# Tuning a nanobody against a thioredoxin-like protein

The target is a thioredoxin-like fold domain-containing protein from Bacteroidota, possibly just one domain of it.

Target sequence: MEILALSSGCSVCRATAMLIEKVAAQLDPSIKVRMVEDIQEILQYGPRSLPAVVIDGKLCQLPKANVENVRAMIEAHRAQ

The binder is a 115-residue nanobody, whose three variable loops are called CDR1, CDR2 and CDR3.

Starting sequence: QVQLVESGGGLVQAGGSLRLSCAASGFDFSGAIAAWYRQAPGKEREWVAAIGSSGSDIKYADSVKGRFTISRDNAKNTVYLQMNSLKPEDTAVYYCYVLRSEIYWGQGTQVTVSA

Here is the predicted structure of the unmutated complex.
Amino acid sequence: MEILALSSGCSVCRATAMLIEKVAAQLDPSIKVRMVEDIQEILQYGPRSLPAVVIDGKLCQLPKANVENVRAMIEAHRAQ
Amino acid sequence: QVQLVESGGGLVQAGGSLRLSCAASGFDFSGAIAAWYRQAPGKEREWVAAIGSSGSDIKYADSVKGRFTISRDNAKNTVYLQMNSLKPEDTAVYYCYVLRSEIYWGQGTQVTVSA
């Protein structure tokens, strides 16, 4: 599993990426997390807001960036 | 109320130049990614250029590299597109795009390049 944190480079985007890294490490150390700041790559995924999350090439919903929502997002992807 | 207002379009001969402006209001522009898209009649809207929130991460579509320059003035909440060496194939409606808490689109400004 690879998680991409799409980021404009602002403080909110960086905080969200750090939260995702922390929660992913607690769930499964094999999960790879990468922050994506390259604009062309971000626009290629077509997010409707930033920060945004991509798991294994698919845009995912993260309504409010907190531990519970990040965990639920990762677990919902695994159940697919 | 959030608004994006484009200006600076018009008719120009091939080889000419135009400068487009996109003035943003009603939100914090400083954290946003901004871009220009264009749509020619009967074609899909295509990406032209994008600029990061700080103004330092800049990308162009291959078709406009070396001819177009995107810039931003965060104090004026404005994004610019300097278009040089214009070609007839650059004829399109040009749209400002801003990605922040949601996507905002401008109304579009017509650019027509005559041979």
């Amino acid at each position: 599993m690879e998680i991409l944190a799409l980021s404009s480079g602002c403080s909110v985007c960086r905080a969200t990426a750090m939260l995702i890294e922390k929660v992913a490490a607690q769930l499964d150390p094999s999960i790879k997390v990468r922050m994506v700041e390259d604009i062309q790559e971000i626009l290629q995924y077509g997010p409707r807001s930033l920060p945004a999350v991509v798991i294994d090439g698919k845009l995912c919903q993260l309504p409010k960036a907190n531990v519970e929502n990040v965990r639920a997002m990762i677990e919902a992807h695994r159940a697919q | 109320q959030v608004q994006l207002v484009e200006s600076g379009g018009g008719l120009v001969q091939a080889g000419g130049s135009l400068r487009l402006s996109c003035a943003a209001s009603g939100f914090d522009f400083s954290g946003a990614i901004a871009a220009w898209y264009r749509q020619a009649p009967g074609k899909e809207r295509e990406w032209v250029a994008a600029i990061g929130s700080s103004g330092s991460d800049i990308k162009y579509a291959d078709s406009v590299k070396g001819r177009f320059t995107i810039s931003r003035d965060n104090a004026k909440n404005t994004v610019y597109l300097q278009m040089n060496s214009l070609k007839p194939e650059d004829t399109a409606v040009y749209y400002c795009y801003v990605l922040r808490s949601e996507i905002y689109w401008g109304q579009g400004t017509q650019v027509t390049v005559s041979a």

The site on the target combines a helical patch (Ile39, Gln40, Ile42, Leu43) with loop residues Ser8 to Cys10, Glu37, Asp38 and Pro47 to Leu50. Numbering is sequential along each chain and follows no antibody scheme.

All structures and binding effects here are computed, and none is measured. Each trial makes one change to the parent, the best design so far. The first parent is the starting design, which has no reliably predicted position on the target.

## p.Asp57Phe

What happens when an aromatic ring replaces this CDR2 acid? Computed binding stays about level. Phe57 rests against target Glu37 and Ile39, but these contacts bring no clear advantage, and the parent keeps Asp57.

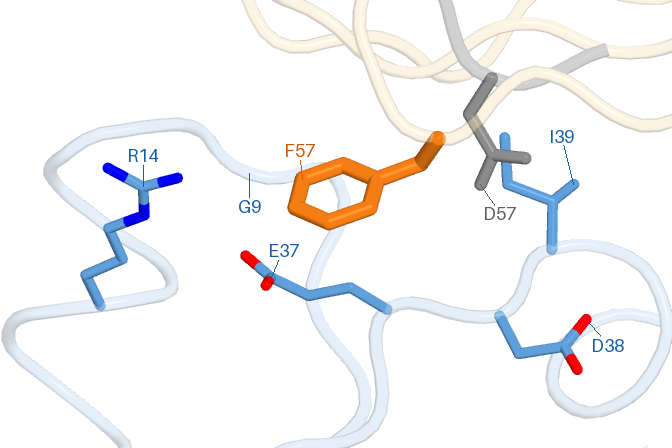
Binder p.Asp57Phe, old side chain gray and new orange, with target Gly9, Arg14, Glu37, Asp38 and Ile39 in blue. Only one of the repeated predictions is pictured each time, with dashes for its possible hydrogen bonds; the text counts only contacts that most of the models share.

## p.Lys59Tyr

How does tyrosine compare with lysine further along CDR2? It comes out behind in the prediction, so Lys59 stays. A positive charge is lost, but neither design docks convincingly enough to show whether that is the cause.

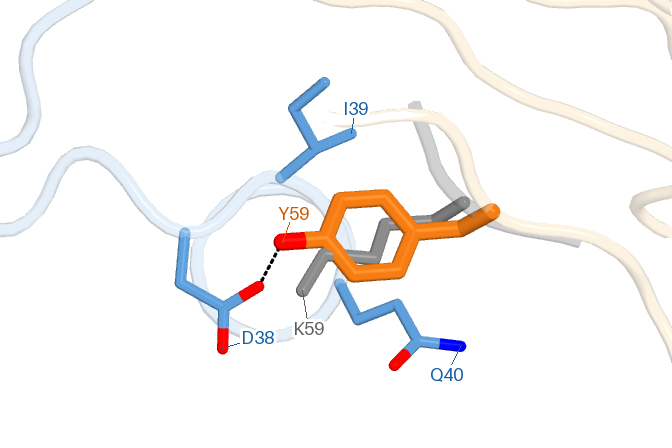
Binder p.Lys59Tyr with target Asp38, Ile39 and Gln40.

## p.Asp57Pro

What does proline do at position 57? The prediction hardly moves. Proline removes a charge and restricts the backbone, yet the binder's placement remains uncertain, and the parent stands.

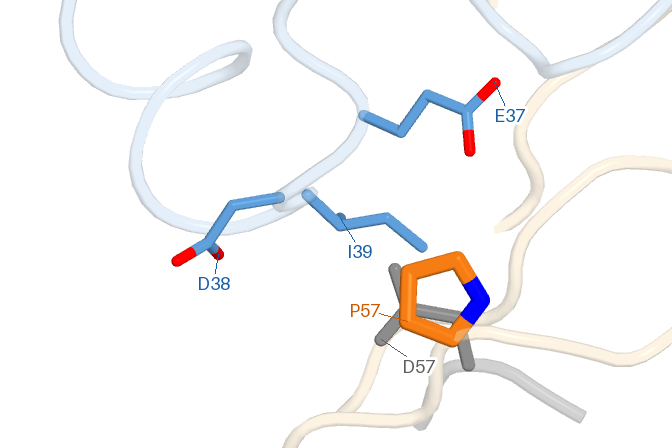
Binder p.Asp57Pro with target Glu37, Asp38 and Ile39.

## p.Ile33Val

Does shortening this CDR1 side chain by one carbon matter? Computed binding is essentially unchanged. Valine preserves the branched, hydrophobic character, and docking is still unresolved. Ile33 stays.

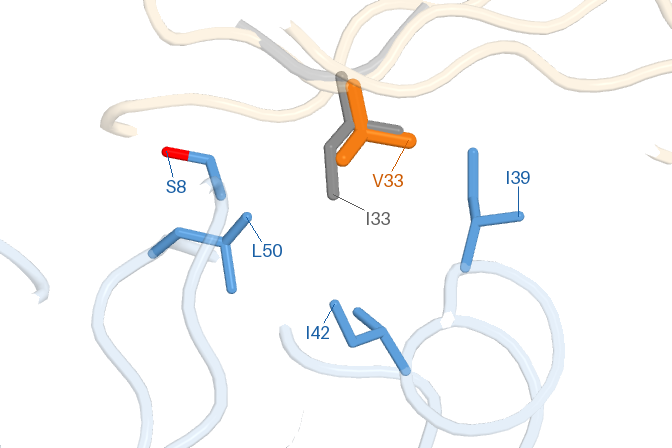
Binder p.Ile33Val with target Ser8, Ile39, Ile42 and Leu50.

## p.Tyr97Pro

How does proline fare at the base of CDR3? Computed binding goes down, and the change is dropped. Proline lacks a backbone NH and may disturb the strand entering the loop, though there are no dependable contacts to consult.

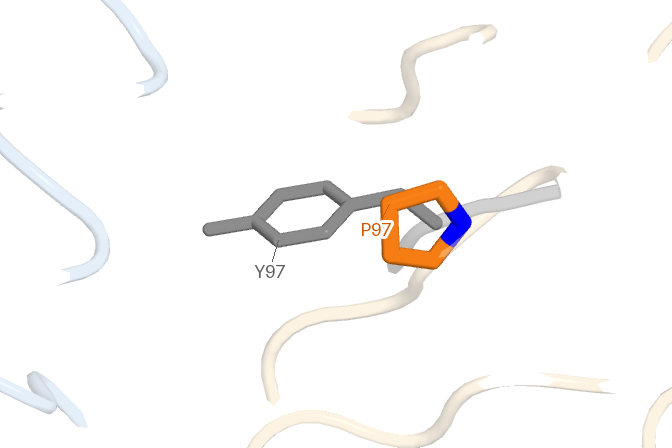
Binder p.Tyr97Pro, with the old binder laid onto the new pose and no target residue near enough to draw.

## p.Ala50Phe

What follows from enlarging this small CDR2 residue? The variant falls behind in the prediction, so Ala50 remains. Crowding by the ring is plausible, but without a settled binding position it is only a guess.

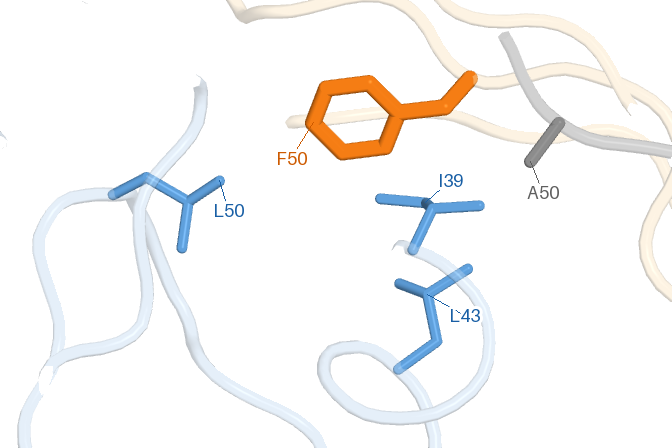
Binder p.Ala50Phe with target Ile39, Leu43 and Leu50.

## p.Tyr97Gly

And if position 97 has no side chain? Computed binding drops, with placement still uncertain. Both proline and glycine remove the aromatic ring and suit a strand poorly, so either loss could matter. Tyr97 is retained.

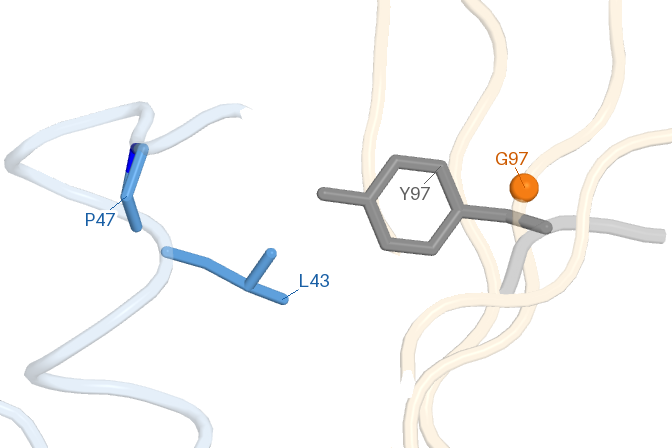
Binder p.Tyr97Gly with target Leu43 and Pro47.

## p.Ile103Ala

What comes of trimming this CDR3 residue to a methyl group? The design comes out behind in the prediction and is set aside. Alanine offers less surface for packing, but neither model is trustworthy enough to identify a lost contact.

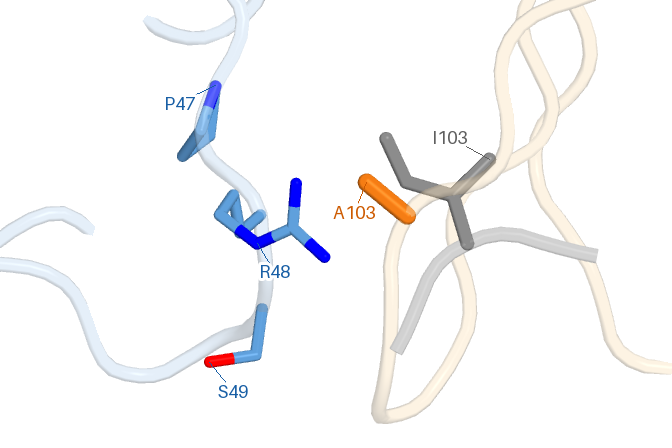
Binder p.Ile103Ala with target Pro47, Arg48 and Ser49.

## p.Glu102Ala

What does the same trim do to the neighboring glutamate? Computed binding goes up, and this design becomes the parent. The nanobody now takes a credible position, with Ala102 just grazing target Arg48 and Ser49. So light a contact suggests that the benefit lies in removing glutamate's bulk or charge, even though a target arginine is nearby.

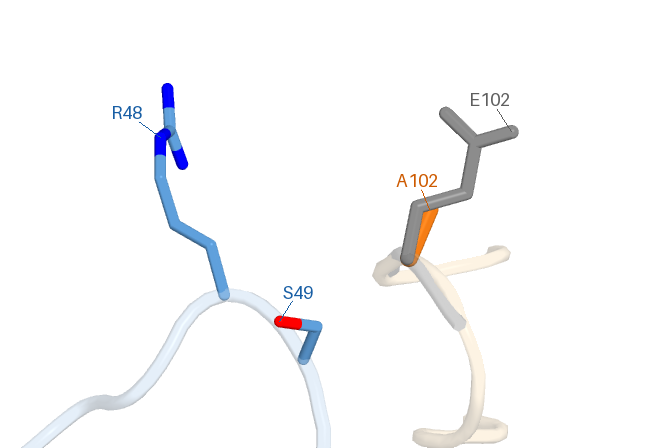
Binder p.Glu102Ala with target Arg48 and Ser49.

## p.Ile103His

How does a polar ring serve at position 103? The modelled interface improves, and His103 is carried forward. Isoleucine lies against target Arg48; histidine keeps that contact and adds a hydrogen bond between the two backbones.

Elsewhere, binder Lys59 meets target Ile39, while binder Gly31, Ile33 and Ser53 let go of target Ser8. The gain may therefore reflect a broader reseating as well as local chemistry.

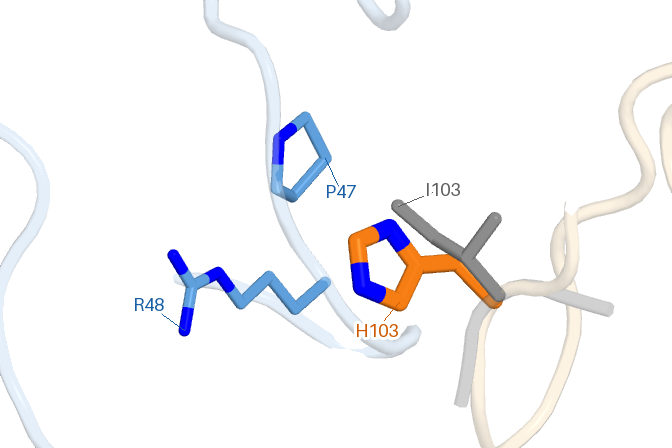
Binder p.Ile103His with target Pro47 and Arg48.

## p.Arg100Gly

What is the effect of removing a long, charged side chain from CDR3? The variant comes out ahead in the prediction and is the new parent. Both residues make the same backbone hydrogen bond with target Leu50, while binder Ile33 loses touch with target Ile42. The contacts do not explain the gain, though glycine may help the loop bend or remove a charge unwelcome near target Arg48.

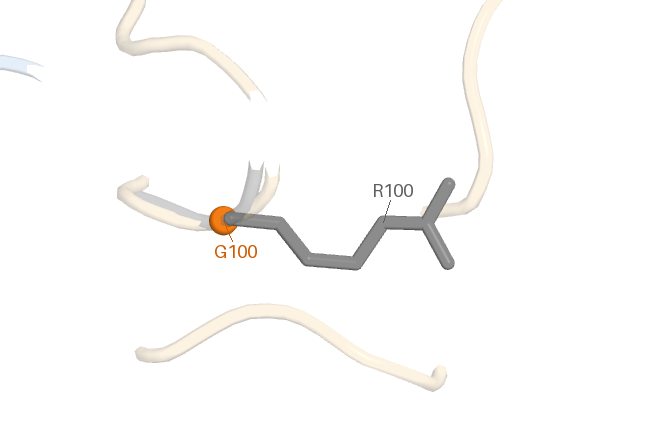
Binder p.Arg100Gly, with no target residue close enough to be drawn.

## p.Ser53Lys

What about a longer, positive residue in CDR2? Computed binding rises, so Lys53 joins the parent. Serine has no consistent partner here, and lysine only brushes target Ser8. With no salt bridge formed, the reason is unclear.

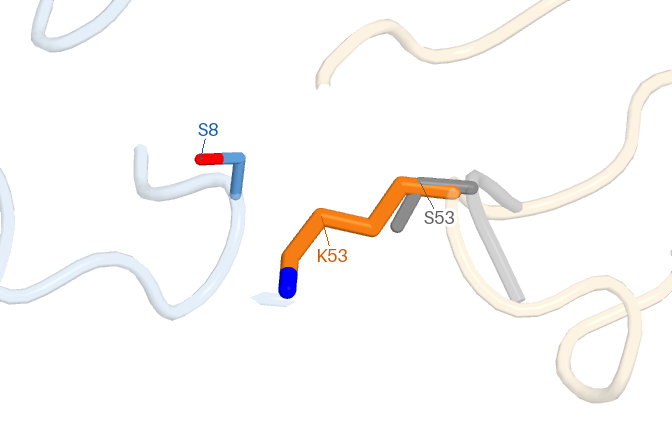
Binder p.Ser53Lys with target Ser8.

## p.His103Asn

How does asparagine compare with histidine? The two are about even in the prediction, and His103 stays. Asparagine preserves both the backbone hydrogen bond and the packing with target Arg48, suggesting that the ring itself is dispensable.

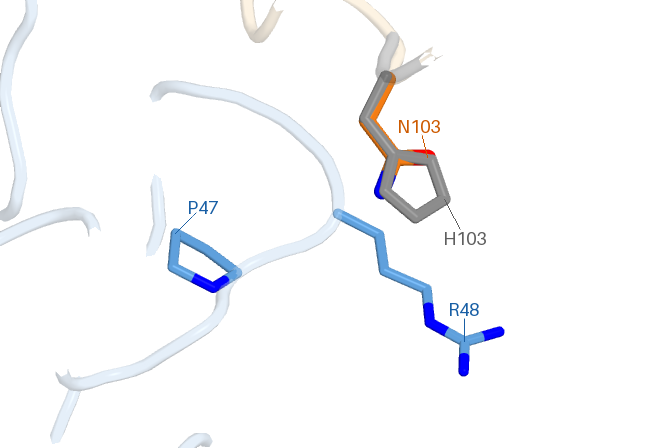
Binder p.His103Asn with target Pro47 and Arg48.

## p.Lys59Glu

What does reversing the charge at position 59 do? The modelled interface deteriorates, and the parent is kept. Lys59 forms a salt bridge with target Asp38 and lies along Ile39 and Gln40. Glutamate instead puts a negative charge beside Asp38.

It does hydrogen-bond to the backbone of target Gln40, and binder Lys53 reaches target Cys10, but binder Asp57 loses its packing on target Ile39. The new contacts apparently cannot make up for the lost charge pairing.

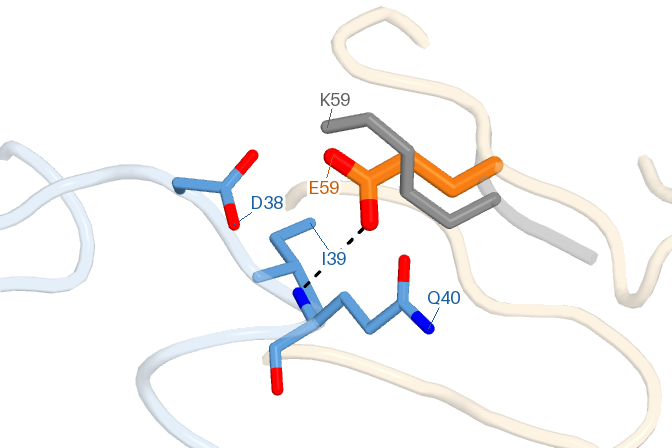
Binder p.Lys59Glu with target Asp38, Ile39 and Gln40.

## p.Gly52Ser

Does adding a small side chain at this CDR2 position register? Computed binding goes up, and Ser52 is adopted. Both residues make only glancing contact with target Ile39, so the contacts offer no explanation. Serine might steady the loop by limiting its flexibility.

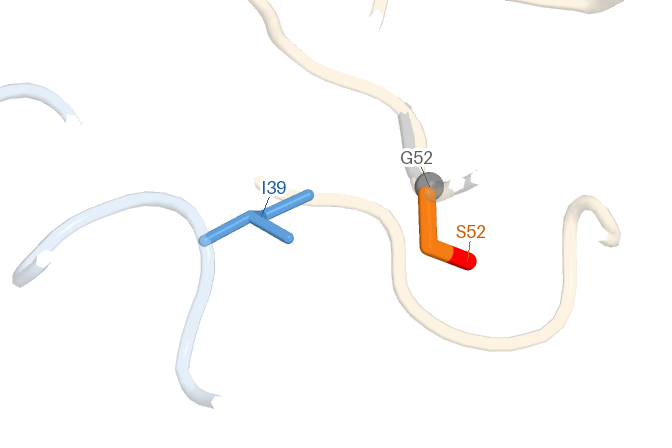
Binder p.Gly52Ser with target Ile39.

## p.His103Ile

What happens when isoleucine returns to position 103 in this parent? It comes out far behind in the prediction, so His103 remains. The backbone hydrogen bond and packing with target Arg48 both survive, but binder Leu99 loses its contact with that arginine, and binder Lys53 settles against target Ser8 and Gly9.

The hydrogen bond alone thus cannot account for histidine's advantage. A polar side chain of moderate size, such as histidine or asparagine, may seat CDR3 better beside the charged arginine.

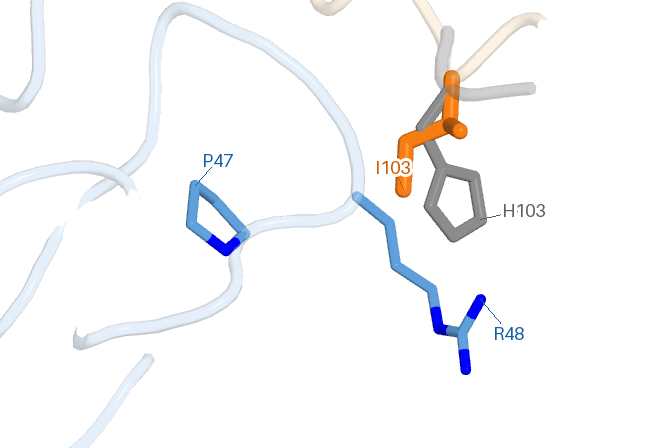
Binder p.His103Ile with target Pro47 and Arg48.

## p.Lys59Leu

How does a purely hydrophobic side chain do at position 59? Computed binding falls sharply, and the change is discarded. Leucine still touches target Ile39 and Gln40 but cannot form the salt bridge with Asp38. Binder Ile33, Trp47 and Ala50 also lose their contacts with target Ile42, Gln40 and Ile39, respectively.

Since tyrosine, glutamate and leucine all trail lysine, its positive charge probably helps hold this face of the nanobody against the helix.

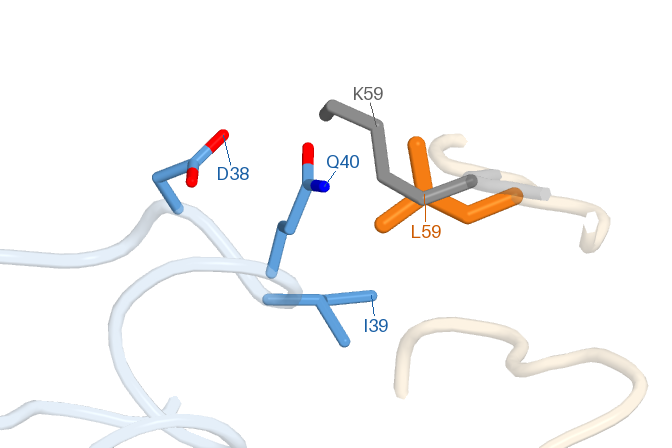
Binder p.Lys59Leu with target Asp38, Ile39 and Gln40.

## p.Ser101Lys

What does lysine do in the middle of CDR3? The modelled interface holds about steady, and the parent keeps Ser101. Either residue only skims target Ser49 and Leu50, so the longer side chain seems to find neither a partner nor an obstacle.

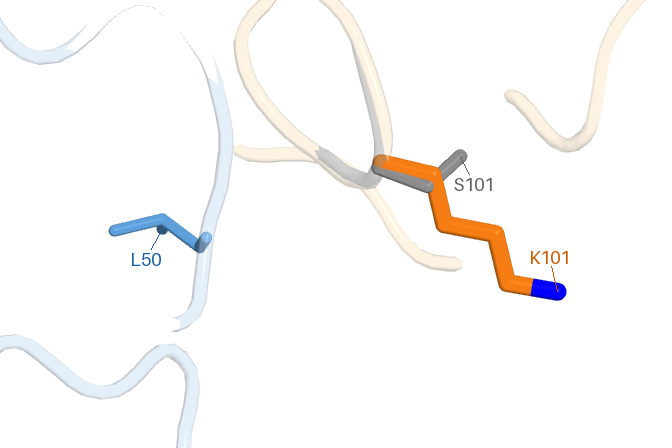
Binder p.Ser101Lys with target Leu50.

## The resulting design

The best design carries p.Gly52Ser, p.Ser53Lys, p.Arg100Gly, p.Glu102Ala and p.Ile103His. It comes out far ahead of the start in the prediction, with a confidently modelled interface.

Final sequence: QVQLVESGGGLVQAGGSLRLSCAASGFDFSGAIAAWYRQAPGKEREWVAAISKSGSDIKYADSVKGRFTISRDNAKNTVYLQMNSLKPEDTAVYYCYVLGSAHYWGQGTQVTVSA

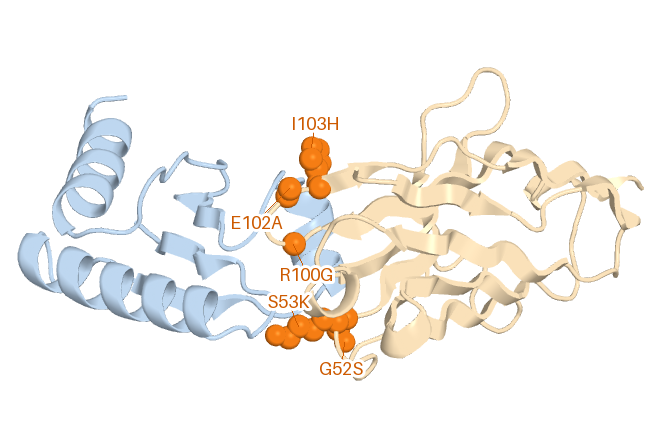
The whole final complex, target pale blue and binder pale orange, with side chains that differ from the start as orange spheres.

## What this target wants

At the target's helix, the predictions favor a positive charge beside hydrophobic packing. Binder Lys59 pairs with target Asp38 and lies along Ile39 and Gln40. Around it, binder Ile33 covers target Ile39 and Ile42, Ala50 meets target Ile39, framework Trp47 meets target Gln40, and Tyr97 meets target Leu43. Binder Asp57 packs against target Ile39 and hydrogen-bonds to its backbone, despite sitting near the like charge of Asp38.

At the target's Pro47 to Leu50 loop, they favor a close backbone fit. Hydrophobic binder Leu99 lies along this stretch, while binder Gly100 and His103 make backbone hydrogen bonds with target Leu50 and Arg48, respectively. The binder does best with small residues at 100 and 102 and histidine or asparagine at 103. Ser52 and Lys53 are also favored, for less obvious reasons, and position 101 accepts serine or lysine.

The predictions argue against giving up the binder's Lys59, placing isoleucine or alanine at 103, or keeping arginine at 100 and glutamate at 102. On weaker evidence, from uncertainly docked designs, they also discourage phenylalanine at 50 and proline or glycine at 97.